The binder covered a largely helical surface of the ribonuclease VapC from Neisseriaceae, where two stretches of the chain formed a hydrophobic patch bordered by polar and charged side chains.

Target sequence: MKYLLDTNTISHIFKKNPIATAHLVNQPREHIAVSSVAFAEICYGLAKKPEATTLQRTAQLFFQQVQILPFNQDIAQSYGTFRAHLEKTGKNLSPLDMMIAAHADSLGLILVSNDQAFHQIDGLQVVDWTIAV

Starting minibinder, 94 residues: QKAIEEKFEEAYEEALKEARKKGKKANEEKKKQYKWIYKIVYIFYFTFDDGDGDDDEDDDDIYYFFEQLEKFTSDSHKDLIKYIFEYVMDIRNQ

The binder's first helix lay across target L24, V25 and L61, its second covered target P18, T21 and A22, and the loop between them reached target T54. Below, residues belong to the binder unless labelled as the target's, and the parent is the best design so far. Structures and outcomes alike were computed rather than measured, each effect coming from a comparison of predicted interfaces.

## Round 1: D50Q+L69S

D50Q+L69S was strongly disfavored by the calculation. In the parent, loop residue D50 grazed target T54, while L69 in the second helix rested on target T21 and A22. The variant could not be placed reliably, so its contacts were unknown. Loss of leucine's nonpolar surface was a plausible cause, though not an isolated one.

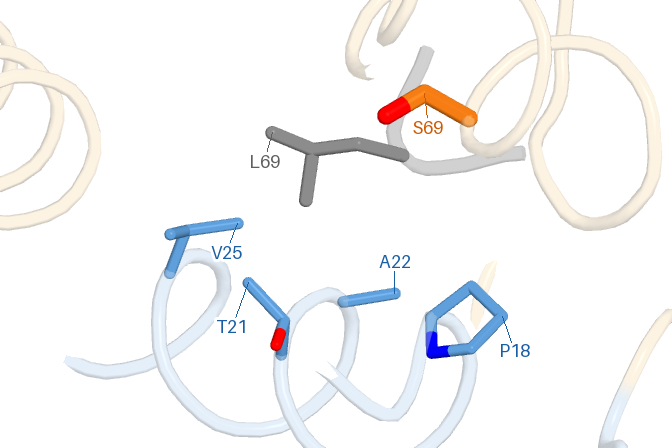
L69S near target P18, T21, A22 and V25, with the old side chain gray, the new one orange and target residues blue. In every panel, a dashed line is a polar contact in that particular model; the text counts only contacts that most of the models share.

## Round 2: E5F

E5F left predicted binding about the same. This first-helix glutamate had no stable partner, whereas phenylalanine reached target L61 and Q64. The added contact brought no clear benefit, and the parent stayed.

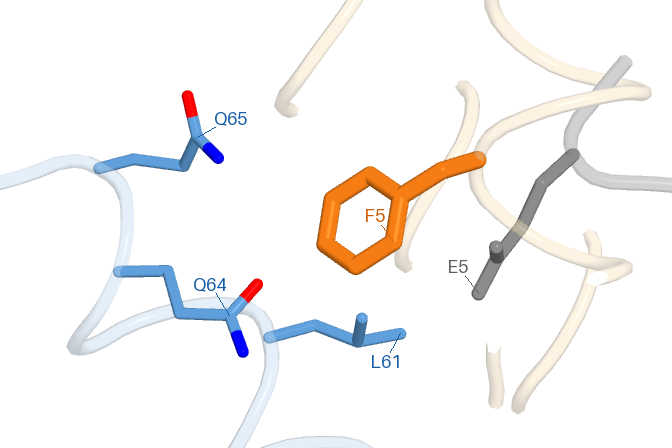
E5F near target L61, Q64 and Q65, with the old binder overlaid on the new pose.

## Round 3: E5Y+D50Q

The calculation was indifferent to E5Y+D50Q, which was not kept. Y5 found no lasting contact, and Q50 merely brushed target R57 instead of target T54. Tolerance of D50Q here pointed to L69S as the likelier problem in round 1.

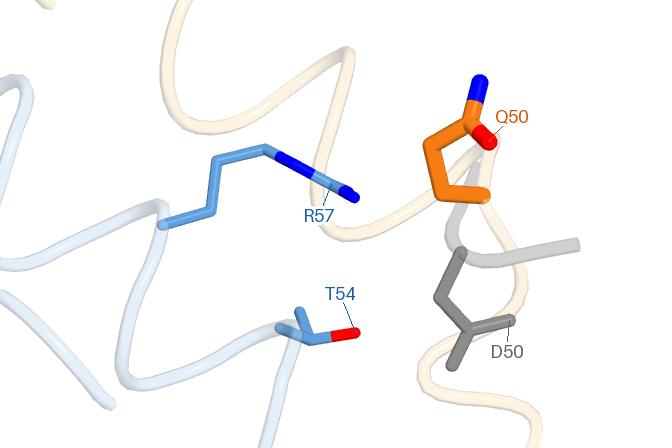
D50Q beside target T54 and R57.

## Round 4: W36E

The W36E variant was expected to be a weaker binder. From the first helix, tryptophan had pressed against target L24, R29 and V66 and hydrogen-bonded to the backbone of target L24 and Q27. Glutamate kept only the contact with target R29, and nearby Q33 lost its hydrogen bonds too. The large ring probably steadied this whole region.

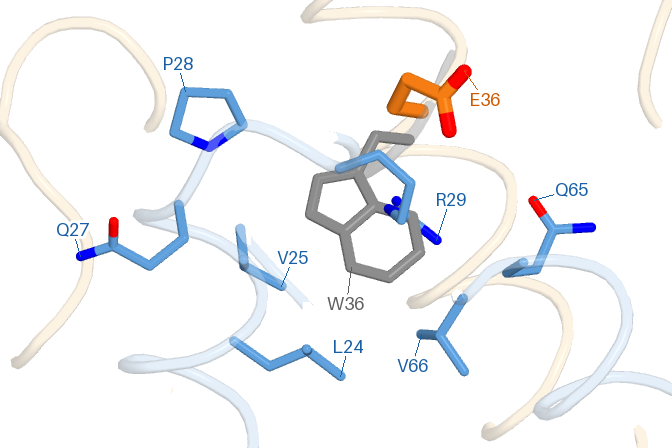
W36E among target L24, V25, Q27, P28, R29, Q65 and V66.

## Round 5: L69F

L69F was neither favored nor disfavored, so leucine remained. Phenylalanine still covered target T21 and A22 and extended to target V25, suggesting that the site accepted a larger hydrophobic group without needing one.

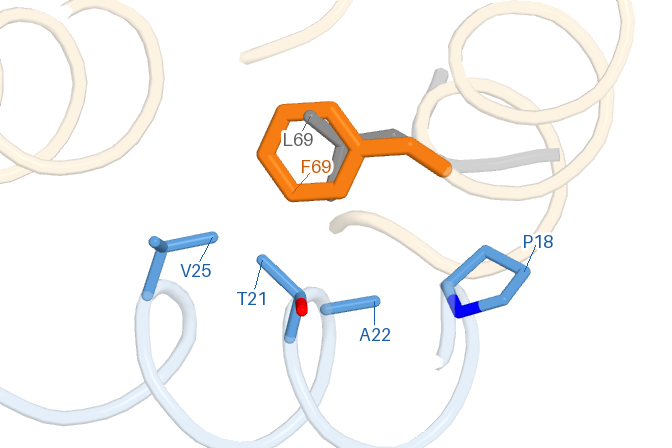
L69F beside target P18, T21, A22 and V25.

## Round 6: F65L+L69A

The calculation disfavored F65L+L69A. In the second helix, F65 had spanned target K16, P18 and T21, but leucine met target T21 and A22. Alanine gave up the contacts of L69 and only skimmed target N26. The binder shifted, and a new salt bridge from D58 to target K16 apparently could not make up for shrinking two hydrophobic side chains.

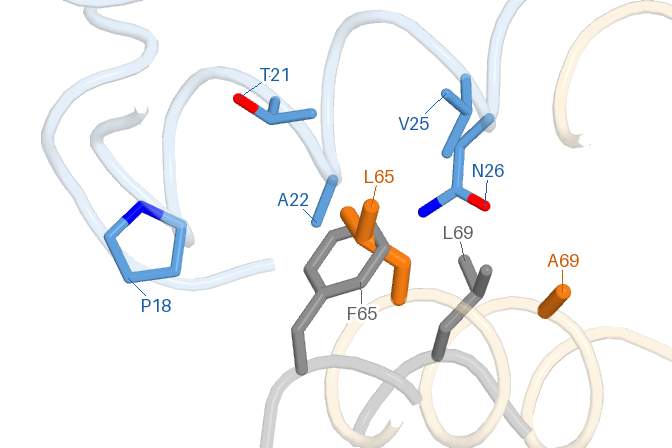
F65L+L69A near target P18, T21, A22, V25 and N26, with the old binder overlaid on the new pose.

## Round 7: F44L

The F44L variant was expected to be a stronger binder and became the parent. Both side chains reached from the first helix to target I13 and K16, but leucine touched target F14 in place of target T21. Its branched shape may have fitted this nonpolar spot more comfortably.

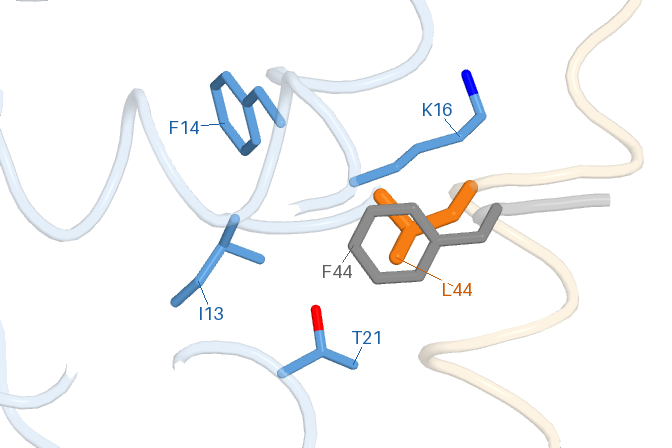
F44L beside target I13, F14, K16 and T21.

## Round 8: Q33L

With Q33L, the design was expected to bind more weakly. This first-helix glutamine had hydrogen-bonded to the backbone of target V25 and Q27. Leucine, whose side chain cannot form such bonds, scarcely reached target V25, suggesting that the exposed backbone preferred a polar partner.

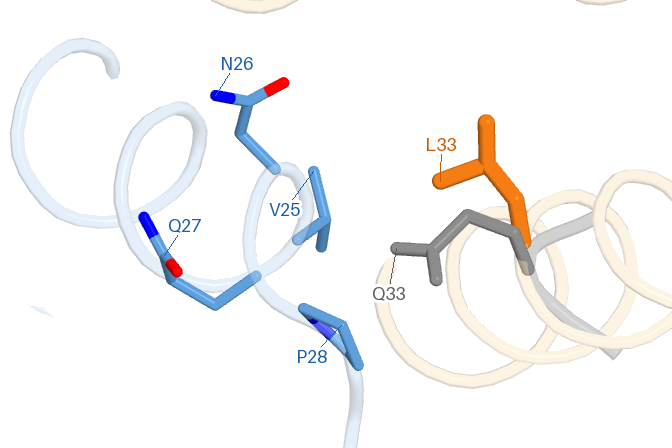
Q33L beside target V25, N26, Q27 and P28.

## Round 9: L44F+F48M

L44F+F48M was disfavored by the calculation. The restored phenylalanine kept target I13 but lost target F14 and K16, while loop position 48 traded a glancing contact with target T54 for packing against target K16. This agreed with round 7, although methionine's share could not be separated.

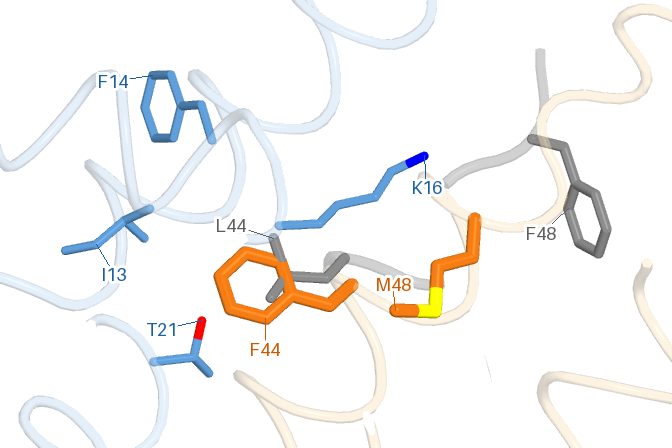
L44F+F48M near target I13, F14, K16 and T21.

## Round 10: Q1W+F65P

A much weaker binder was predicted for Q1W+F65P. The N-terminal residue moved from target R57 to target L61, and position 65 lost its hold on target K16, P18 and T21. Proline was the likelier culprit, since it removed the ring and also tends to disrupt helices.

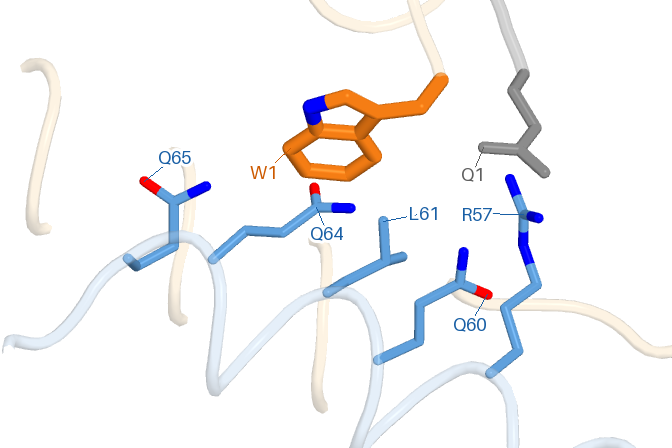
Q1W near target R57, Q60, L61, Q64 and Q65.

## Round 11: F72N

F72N made little difference to predicted binding and was set aside. At the end of the second helix, asparagine exchanged packing against target I19 and A132 for contact with target V133 and a hydrogen bond to its backbone. The main-chain bond to target N26 survived, and the trade appeared even.

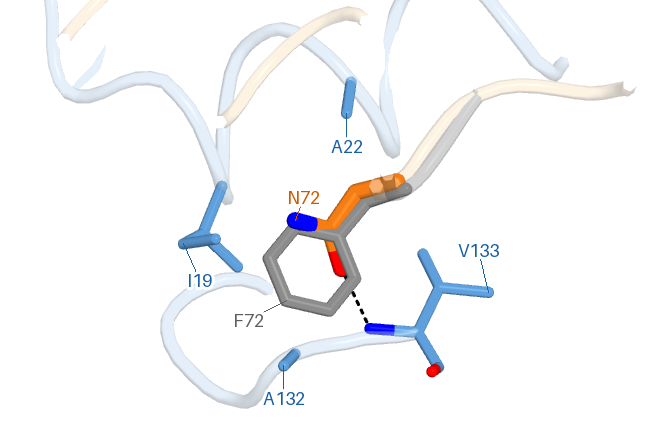
F72N beside target I19, A22, A132 and V133.

## Round 12: T73V+S74K

The calculation favored T73V+S74K, and both substitutions were carried forward. In the loop after the second helix, threonine had only grazed the target, whereas valine settled against target A22, a suitably nonpolar partner. Lysine kept serine's main-chain bond to target N26, and also lay against that residue and hydrogen-bonded to its backbone. Either substitution, or both, could have supplied the gain.

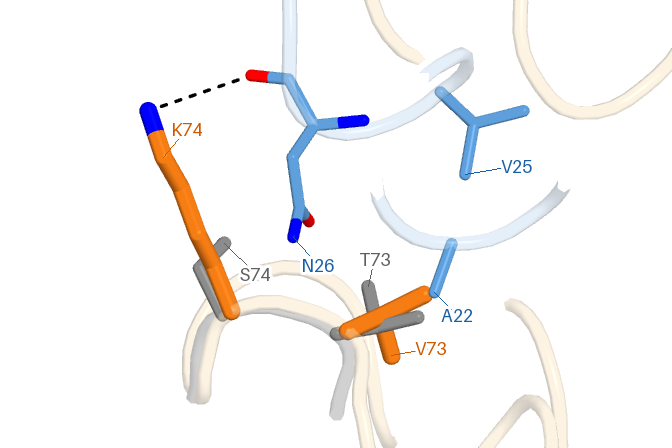
T73V+S74K beside target A22, V25 and N26.

## Round 13: I37F+F65V

The I37F+F65V variant was expected to be a far weaker binder. Position 37 in the first helix still met target V25, but V65 retained only target P18 and T21, losing target K16. F72 and V73 also lost packing. A smaller residue at 65 may have loosened the second helix, though crowding by F37 was also possible.

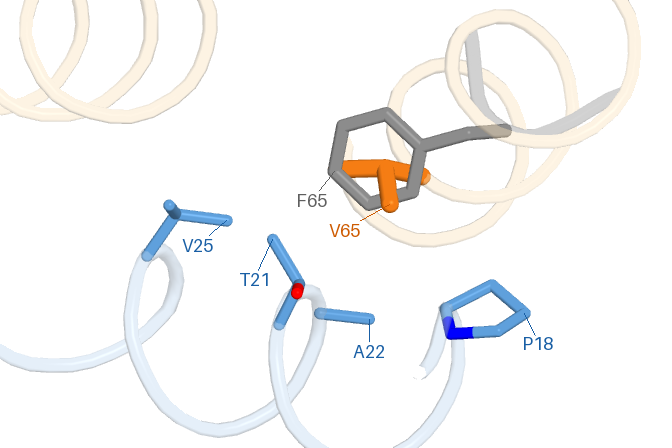
F65V near target P18, T21, A22 and V25, with the old binder overlaid on the new pose.

## Round 14: F72N

On the newer parent, F72N was again neutral in the calculation and was not adopted. Target V133 once more replaced target I19 and A132 as its partner, while the bond to target N26, made through the binder's backbone, persisted.

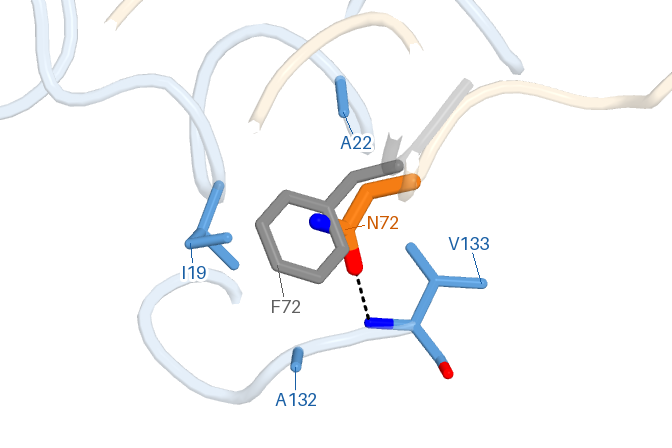
F72N with target I19, A22, A132 and V133.

## Round 15: A15V+E57V

Predicted binding was about unchanged by A15V+E57V, and the parent stood. Neither position 15 in the first helix nor position 57 in the connecting loop held a consistent target contact before or after.

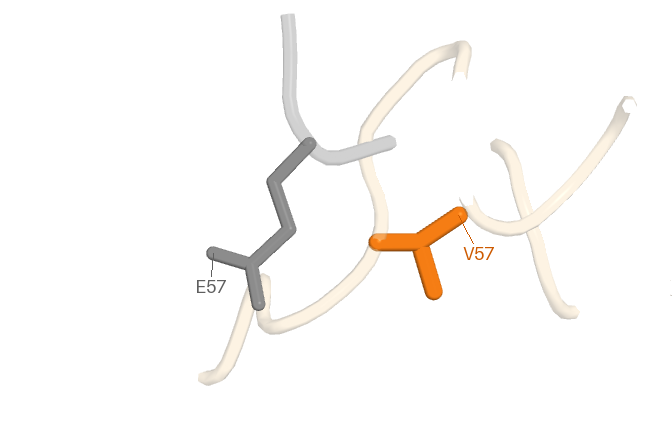
E57V, with the old binder overlaid on the new pose and no target residue near enough to draw.

## Round 16: K39S

The K39S variant was expected to bind about as well as the parent and was not retained. Lysine and serine alike only brushed target Q65, so this first-helix side chain probably contributed little.

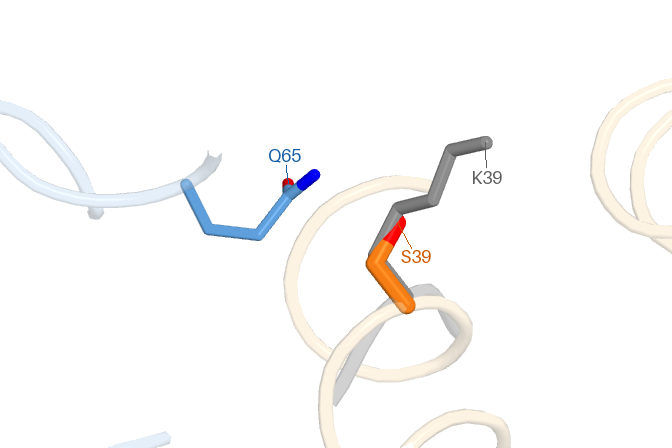
K39S beside target Q65.

## Round 17: D50S

The calculation showed no real preference for D50S, so aspartate stayed. Serine lost both a hydrogen bond and packing with target T54, which suggested that this loop contact was dispensable.

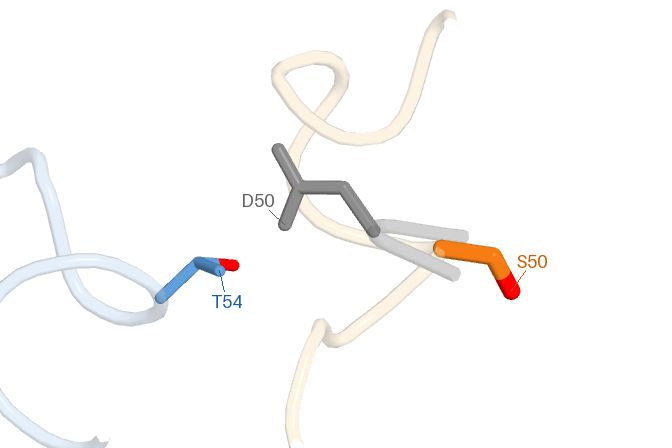
D50S beside target T54.

## Round 18: F8R+T47P

F8R+T47P was favored by the calculation and gave the next parent. Position 8 in the first helix had no stable target contact in either form. Just past that helix, T47 had touched target K16, T54 and T58, whereas proline lay against target R57 and hydrogen-bonded to it through the main chain. Target K16 lost its hydrogen bond to T47 but gained one to the L44 backbone, along with packing from Y45. Proline may have stiffened the loop in a useful shape, but an indirect effect of R8 could not be excluded.

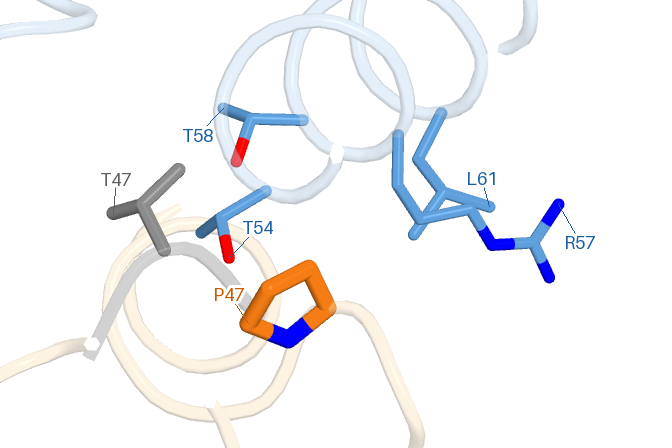
T47P near target T54, R57, T58 and L61, with the old binder overlaid on the new pose.

## Round 19: L44Y+Q68N

L44Y+Q68N left expected binding roughly level and was not kept. Tyrosine lost target F14 but hydrogen-bonded to target T21 and the backbone of target I13, while N68 in the second helix still touched target P18. Elsewhere Q33 lost both hydrogen bonds, perhaps offsetting the gains. An aromatic ring could evidently be accommodated at 44.

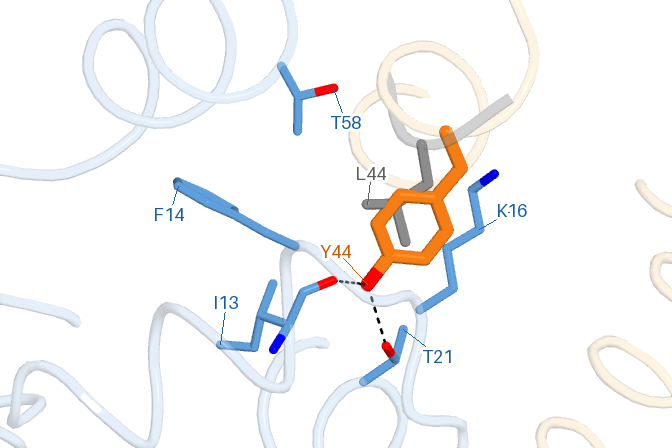
L44Y among target I13, F14, K16, T21 and T58.

## The resulting design

The best design came from round 18 and carried F8R+F44L+T47P+T73V+S74K. Its interface was confidently modelled, and it was expected to be a much stronger binder than the starting design.

Final sequence: QKAIEEKREEAYEEALKEARKKGKKANEEKKKQYKWIYKIVYILYFPFDDGDGDDDEDDDDIYYFFEQLEKFVKDSHKDLIKYIFEYVMDIRNQ

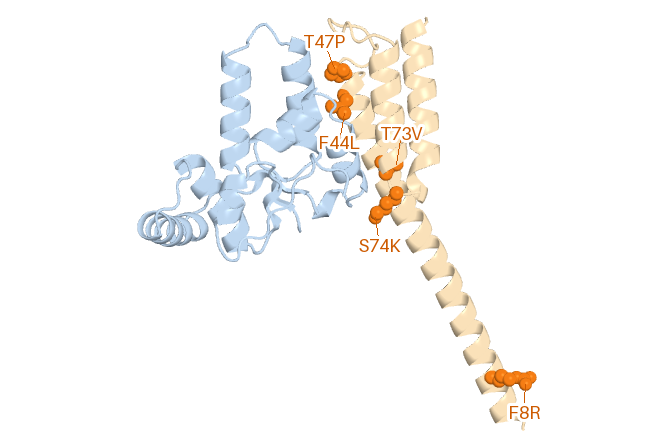
The final complex, with the target pale blue, the binder pale orange and side chains that differ from the start as orange spheres.

The predictions favored a hydrophobic center edged with hydrogen bonds to the target's backbone. Single substitutions gave the clearest evidence: a polar amide at 33, tryptophan at 36 against target L24, R29 and V66, and leucine over phenylalanine at 44. Paired substitutions supported phenylalanine at 65 and a sizeable hydrophobic residue at 69 over target P18, T21 and A22. They also supported V73 with K74 near target A22 and N26, and P47 by target R57 in company with R8.

Positions 5, 39, 50 and 72 tolerated the substitutions tried, and extra contacts alone did not ensure a predicted gain. The changes to avoid, by these calculations, were leucine at 33, glutamate at 36, and combinations that put smaller side chains at 65 or 69 or proline within the second helix.